Mutating a minibinder against a HotDog ACOT-type domain-containing protein

The target is a HotDog ACOT-type domain-containing protein, with the sequence: MPEQWYEPQLISTHICKTKDVGTHGNLFGGVMLAWLDEAGAALAAQVADTGRVVTRHISDISFTAPSRPGQIIKIYGKVIQIGTTSVKIAIEARRHSVYNGTQKSICQCVMTFVRIDGDGEPVPIAPHVHNKIKKEK

The starting binder, 85 residues long, is: DFTERFFRLALEFFDKVEKIDPSKKGEIDEFRRKMKKLRKENARLSSMLLLFHATYEKIDKKMSEKNRKKMAKLANEMFEKLLNQ

Folding the sequences together gives this model.
């Protein structure tokens, strides 16, 4: 279980639609970012046993290839760091060929998700998450 | 805070869009209300991005070609500013 967190995991699969690429170009970047954020937040929530995380930082963002309507987009993520209040996740979108399984990277980034309380303030990740990690050593 | 930065930029974007096409005030007011609710609830960035996209599409369909081009230019500027790292 914890070792799989440090290897890329498939989190979500999308079909690129005409509306996703937008009539004006730059909205595709926003749709892609939404897919990356949703995938990263889901992984962060699972790892930290909390449903309440927010995106603090996005770094190392790279758009390496376009996507066209009809293409299959798979979102992969892996945990790269667990801090006091945060989970740092490397996220990658890949275009996937259903015919031979080959993939091409189309977007990559590193996202930092912070656990928050009901007032939106950062809180430490629960001790049992850290104990779960220790048990897997 | 990336989420807070997007929240502010998205509201500023639609303020500018309302000046370009005041007839879209209704859709933009609905966006403001929903966006502020999402922020108050500490919703994920993805929820805010999807609301932005849905509102953009709804307004875009009802705009003149001239106004669409102006809105598209503003959107490019906003995302460039947001993703400037």
């Amino acid at each position: 279980m914890p070792e799989q967190w440090y290897e890329p995991q498939l989190i979500s699969t999308h079909i690129c639609k005409t509306k996703d690429v937008g009539t004006h170009g730059n909205l595709f970047g926003g749709v892609m970012l939404a897919w990356l954020d949703e995938a990263g937040a889901a992984l962060a929530a699972q790892v930290a046993d909390t449903g309440r995380v927010v995106t603090r930082h996005i770094s190392d963002i790279s758009f390496t290839a376009p996507s066209r309507p009809g293409q299959i987009i798979k979102i992969y993520g892996k945990v790269i760091q667990i801090g006091t209040t945060s989970v740092k996740i490397a996220i990658e979108a890949r275009r996937h060929s259903v015919y031979n399984g080959t993939q091409k990277s189309i977007c990559q980034c590193v996202m930092t998700f912070v656990r928050i309380d009901g007032d939106g303030e950062p809180v430490p990740i629960a001790p049992h998450v850290h104990n779960k990690i220790k048990k897997e050593k | 805070d990336f989420t807070e930065r997007f929240f502010r930029l998205a509201l500023e974007f639609f303020d500018k869009v309302e000046k370009i096409d005041p007839s879209k005030k209704g859709e933009i007011d609905e966006f403001r209300r929903k966006m502020k609710k999402l922020r108050k609830e500490n919703a994920r960035l993805s929820s805010m991005l999807l609301l932005f996209h849905a509102t953009y599409e709804k307004i875009d369909k009802k705009m003149s070609e001239k106004n669409r081009k102006k809105m598209a230019k503003l959107a490019n500027e906003m995302f460039e500013k947001l993703l400037n790292q």

Every structure and binding outcome described here comes from computational prediction rather than measurement.

The first trial makes R44E in a binder loop, where the arginine rests against target A41. With R44E, the binder is predicted to hold the target less firmly, so the starting design remains the running best. The glutamate only grazes target A41 and D37. Target D37 and E38 make this an acidic neighbourhood, and another negative charge is probably unwelcome.

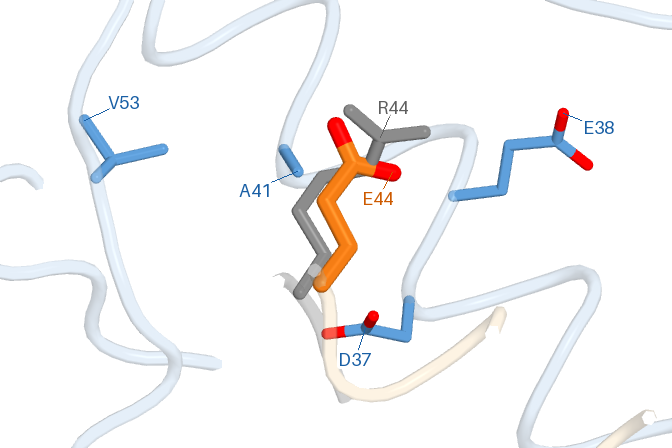
R44E beside target D37, E38, A41 and V53, with the old side chain in gray, the new one in orange and target residues in blue. Only one of the repeated predictions is pictured each time, with dashes for its possible hydrogen bonds; only those that persist from model to model count as bonds in the text.

The second trial combines F2E, R44W and Y56W. Binder F2 lies against target L33 and I58 and shares a backbone hydrogen bond with target R56, while binder R44 meets target A41 and binder Y56 meets target H24 and L27. For this binder, the combination is predicted to hinder binding severely, and it is dropped. The variant cannot be placed reliably, so there are no new contacts to read. A charge facing the hydrophobic partners of F2 is a plausible cause, but any of the mutations could contribute.

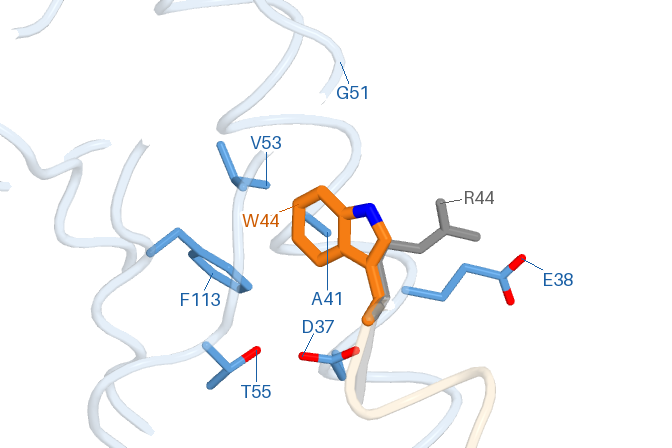
R44W, with the variant laid onto the earlier design's pose, near target D37, E38, A41, G51 and V53.

The third trial is H53Q, in the binder's third helix. The histidine touches target L27 and V31 and hydrogen-bonds to the backbone of target K19. Set against the running best, the H53Q variant is modelled as a roughly equivalent binder, and it is not adopted. The glutamine keeps only target V31, and binder R44 loosens from target A41. The histidine's other contacts apparently contribute little.

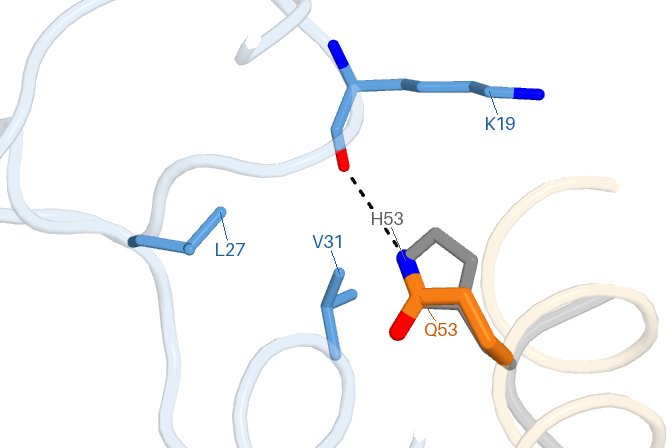
H53Q with target K19, L27 and V31.

The fourth trial pairs D1N with L83Q, at opposite ends of the binder. D1 brushes target T55 and R56, and L83 brushes target L33, I61 and F63. Modelling suggests that the binder loses affinity with this pair, so neither stays. N1 makes the same faint contacts as the aspartate, while Q83 settles against target F63. A polar amide may suit that hydrophobic patch poorly, although the mutations are not tested apart.

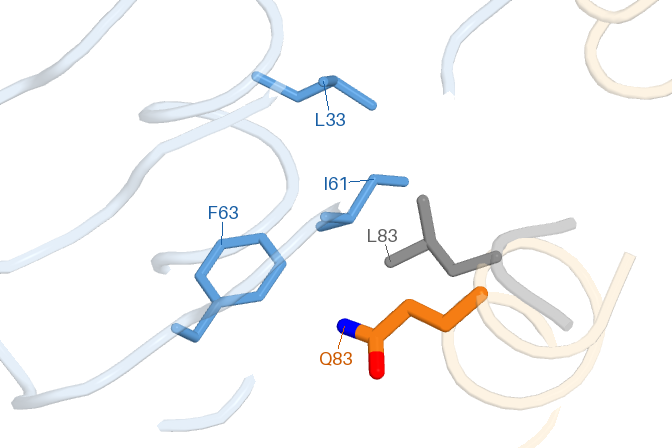
L83Q with target L33, I61 and F63.

The fifth trial makes D1W alone, replacing the aspartate that skims target T55 and R56. Relative to the running best, D1W makes the predicted interaction stronger, and this variant becomes the running best. The tryptophan lies against target V54, R56, V114 and P122. Binder T3 also gains target V54, while binder R44 eases away from target A41. The likely benefit is that the broad indole ring covers a largely hydrophobic surface that the aspartate left unused.

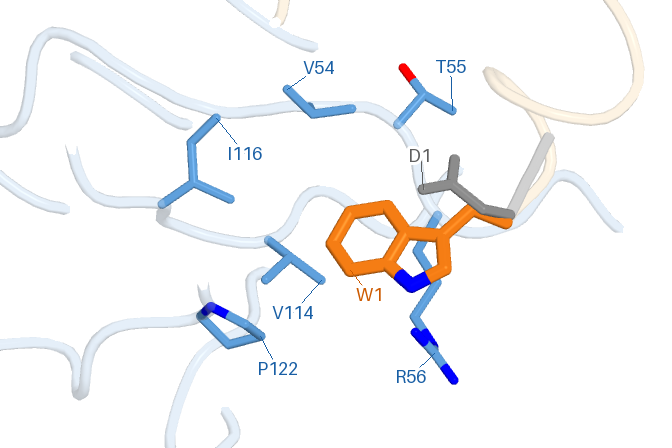
D1W among target V54, T55, R56, V114, I116 and P122.

The sixth trial adds hydroxyl groups through F2Y and F52Y. Binder F2 sits against target L33 and I58, whereas F52, in the binder's third helix, has no lasting contact with the target. Predicted affinity after these mutations stands far below that of the running best, and both are discarded. Y2 keeps target I58 and the backbone bond to R56 but trades L33 for H57, and Y52 stays off the interface. Binder W1 gains target I116, and binder T3 loses target V54. A hydroxyl might be costly to bury at position 2, or might disturb the binder's own packing at position 52.

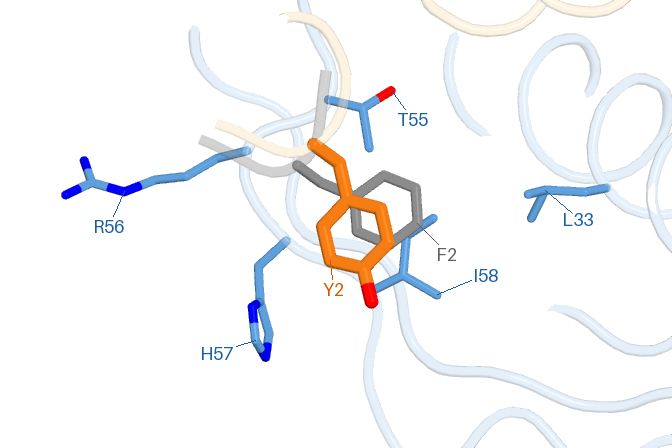
F2Y with target L33, T55, R56, H57 and I58.

The seventh trial makes R44V and L82A. Binder R44 now only grazes target D37, A41 and V53, and L82, in the binder's fourth helix, grazes target L33. With these mutations, the binder is predicted to hold the target much less firmly, so the running best stands. V44 keeps a faint touch on target V53, and A82 has no steady partner. Elsewhere, binder F2, T3 and F79 lose target L33, V54 and G30 respectively, while new contacts form at target F28 and V31. Such scattered changes suggest that the binder reseats itself, though which shortened side chain causes this is unclear.

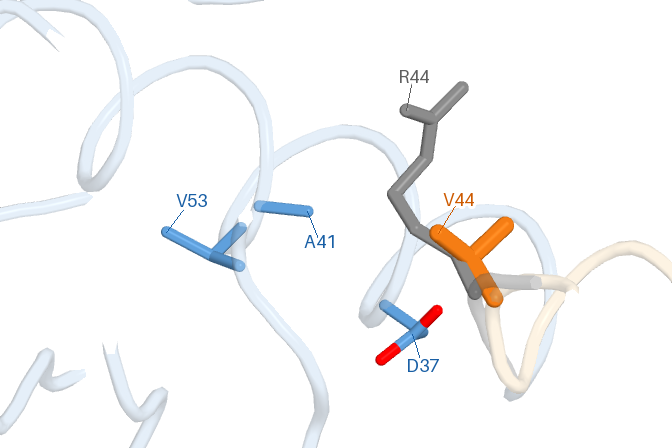
R44V with target D37, A41 and V53.

The eighth trial is D60E, in the binder's third helix, where the aspartate of the running best only just reaches target T23. For this binder, D60E is essentially neutral for predicted binding, and it is not taken up. The glutamate touches target T23 just as lightly, so the extra length seems to buy nothing in this setting.

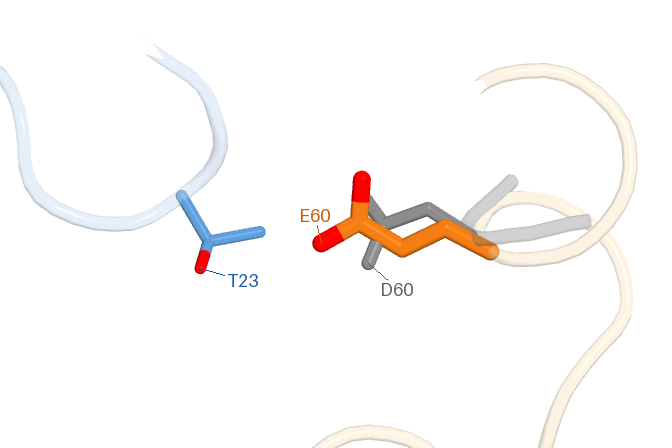
D60E beside target T23.

The ninth trial makes R44K, replacing the arginine that lies loosely over target D37, A41 and V53. The R44K variant, set against the running best, is predicted to bind about equally well, and the arginine stays. The lysine rests on target A41 and hydrogen-bonds to the backbone of target G51. Keeping the positive charge probably suits the nearby acids, but the added contacts bring no evident gain.

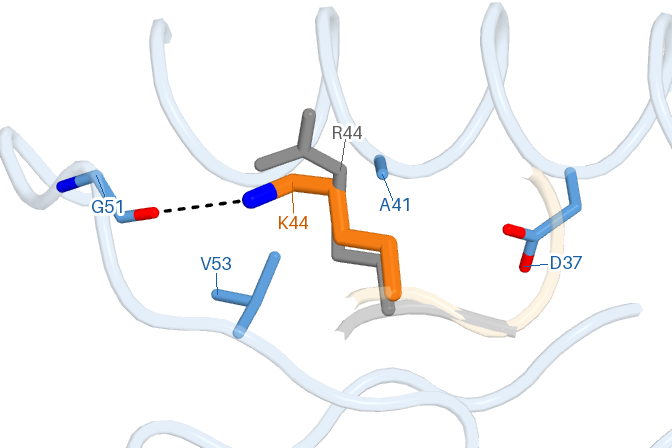
R44K with target D37, A41, G51 and V53.

The tenth trial combines R44M with R68K and A72Q. Binder R44 has its light contacts around target A41, while R68 and A72, in the binder's fourth helix, have no steady ones. Modelling suggests that the binder retains about the same affinity, and the set is left behind. M44 skims target D37, E38, A41 and V53, Q72 skims target T23 and H24, and K68 stays clear. A positive charge at position 44 therefore appears dispensable.

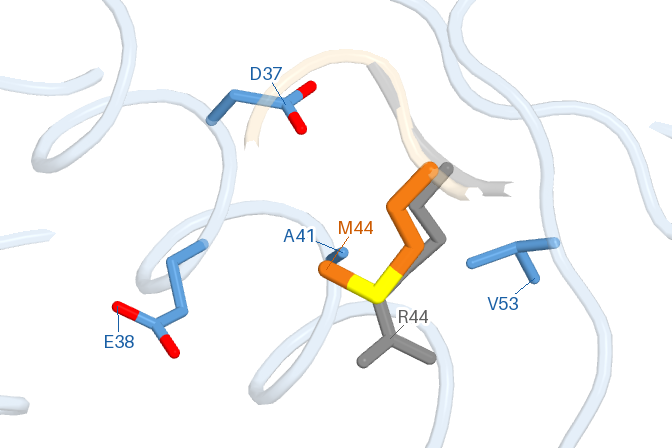
R44M with target D37, E38, A41 and V53.

The eleventh trial makes W1D, F2V and E57S. Binder W1 covers target V54, R56, V114 and P122, F2 meets target L33 and I58, and E57 leans on target K19. Relative to the running best, the mutations make the computed interaction neither clearly stronger nor weaker, and none is kept. D1 gives up the tryptophan's packing, binder T3 loses target V54, and S57 only brushes target L27. However, V2 fits along the target strand from T55 to I58 with its backbone bond intact, and binder A72 gains target H24. Since tryptophan at position 1 helped on its own, F2V or E57S presumably offsets its removal.

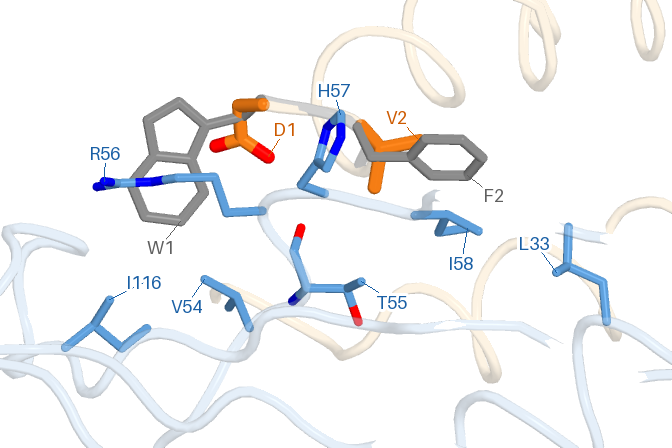
F2V and W1D with target L33, V54, T55, R56, H57, I58 and I116.

The twelfth trial makes R44W and F79W. Binder R44 lightly touches target D37, A41 and V53, and F79, in the binder's fourth helix, lies on target G30. Predicted affinity after this pair stands above that of the running best, and both are carried forward. W44 nestles against target A41, A42 and V53 and hydrogen-bonds to the backbone of target G51. W79 spans target G29 and G30, while binder S46 loses a hydrogen bond to target D37. Small alanines and glycines plausibly leave room for broad rings, though the credit cannot be divided. R44W alone is thus unlikely to explain the second trial.

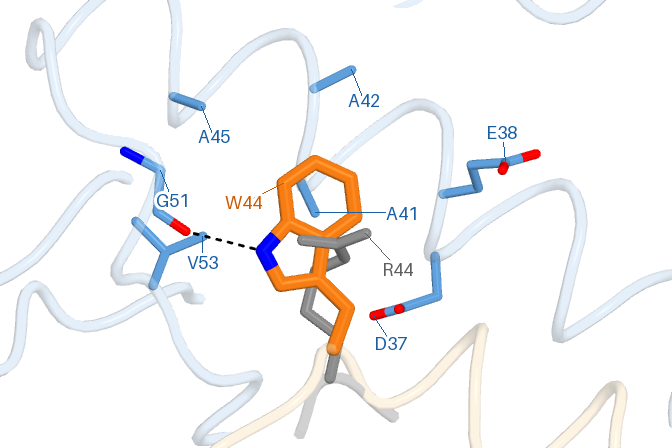
R44W among target D37, E38, A41, A42, A45, G51 and V53.

The thirteenth trial is L45F, at the start of the binder's third helix, where the leucine fits against target D37 and T55. With L45F, the binder is predicted to hold the target far less firmly, and the leucine stays. No dependable arrangement of the complex emerges. The leucine sits where a target helix meets a strand, so a reasonable guess is that a larger, rigid ring does not fit.

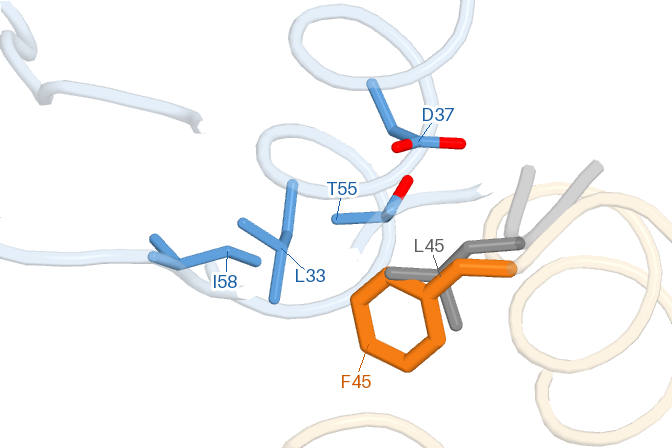
L45F with target L33, D37, T55 and I58.

The fourteenth trial changes one face of that binder helix with H53I, E57Q and D60E. Here H53 touches target V31, E57 grazes target K19, and D60 has no steady partner. For this binder, the trio helps predicted binding, and the variant becomes the running best. I53 covers target G30 and V31, Q57 meets target K19 and L27 and hydrogen-bonds to the K19 backbone, and E60 bonds to the backbone and side chain of target T23. Binder Y56 also gains target L27, and binder E65 bonds to target H24. D60E was neutral alone, so the gain probably comes from the other mutations or from the combination.

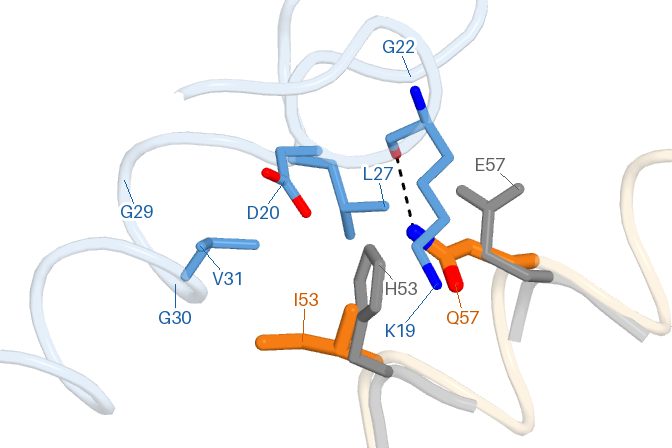
H53I and E57Q near target K19, L27, G30 and V31.

The fifteenth trial makes A72R, replacing a binder alanine that sits against target H24. Set against the running best, the A72R variant is expected to bind about as well, and it is not adopted. The arginine finds no steady partner, and binder E60 lets go of target T23. That this costs so little suggests that these contacts are not major supports.

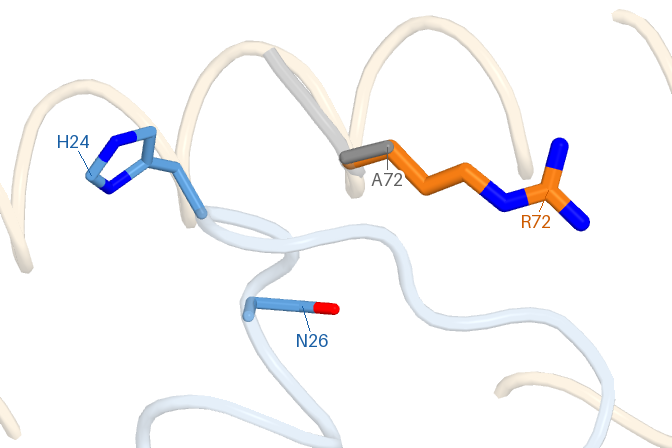
A72R with target H24 and N26.

The sixteenth trial pairs T3S with N42Q. Binder T3 touches target V54 and hydrogen-bonds to the backbone of target T55, and binder loop residue N42 rests on target I116. Modelling suggests that the binder loses affinity upon these mutations, and they are dropped. S3 keeps only the backbone-to-backbone bond. Q42 keeps target I116 and adds a bond to the backbone of target G118. Binder W1 gains target I116, but W44 loses target G51 and V53, and binder K69 loses target H24. Losing the threonine's methyl group or unsettling W44 could each account for the result.

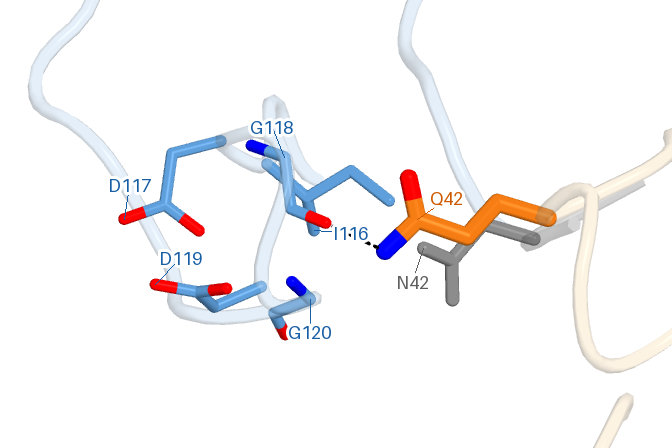
N42Q with target I116, D117, G118, D119 and G120.

The seventeenth trial makes S46T and E60R. Binder S46 is tucked against target A34, D37 and E38, its backbone bonded to D37, and E60 bonds to target T23. Relative to the running best, the pair makes the predicted interaction weaker, so neither is kept. T46 retains target D37 and E38 and now bonds to the backbone of A34, while R60 has no steady contact. Binder W44 loses target A42 and G51, and binder Y56 loses a hydrogen bond to target N26. The extra methyl may crowd a close fit, though the charge reversal could also matter.

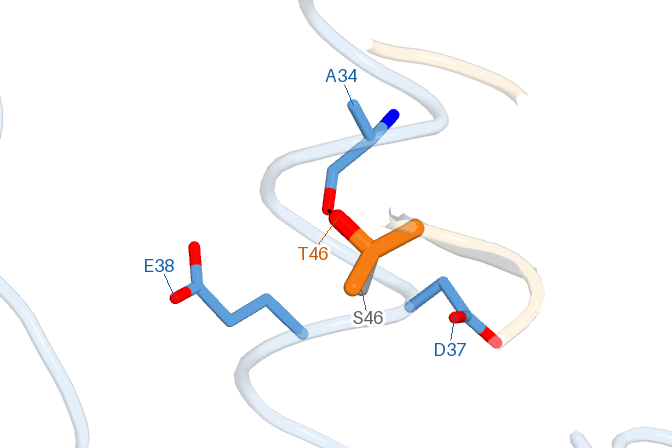
S46T with target A34, D37 and E38.

The eighteenth trial makes T3R and E60D, replacing the threonine that engages target V54 and T55 and the glutamate that reaches target T23. Predicted affinity after these mutations stands far below that of the running best, and both are rejected. R3 still touches target V54 but loses its hydrogen bonds to T55, and D60 falls short of target T23. Binder W44 loses target A42, and binder E65 and K69 lose target H24. Since the T23 contacts were lost cheaply with A72R, disruption at the target strand is the likelier cause, though it is not isolated.

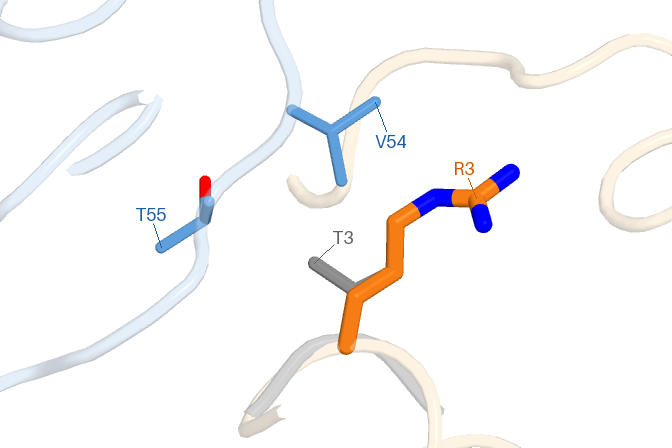
T3R with target V54 and T55.

The best design overall comes from the fourteenth trial and carries D1W, R44W, H53I, E57Q, D60E and F79W. It is predicted to bind far better than the starting design, through a confidently modelled interface. Its sequence is: WFTERFFRLALEFFDKVEKIDPSKKGEIDEFRRKMKKLRKENAWLSSMLLLFIATYQKIEKKMSEKNRKKMAKLANEMWEKLLNQ

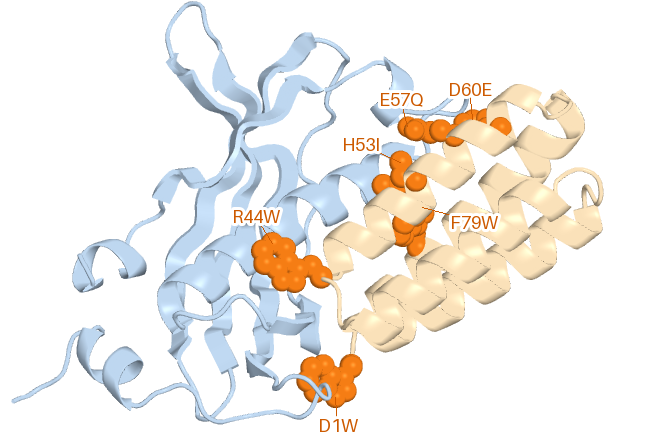
The whole final complex, with the target in pale blue, the binder in pale orange and the side chains that differ from the start as orange spheres.

The predictions favor a binder whose N-terminus pairs with the target backbone at T55 and R56. That segment does well with tryptophan at position 1, a nonpolar side chain at 2 and threonine at 3. In the middle of the interface, they favor keeping binder L45 and S46 against target D37, with binder L49 and L50 over target A34. Tryptophans at binder positions 44 and 79, tested together, suit the target's alanine and glycine surfaces. Toward target K19, L27 and V31, the favored set is a hydrophobic I53, a hydrogen-bonding Q57 and E60, whose own contacts seem expendable.

The clearest things to avoid in the binder are glutamate at 44 and phenylalanine at 45. Changes tested only in combination also argue for caution with polar groups at 2 and 83, replacing T3, enlarging S46, and shortening 44 and 82 together. An added hydrogen bond does not by itself signal higher predicted affinity, whereas every predicted gain comes with broader packing against nonpolar target surface.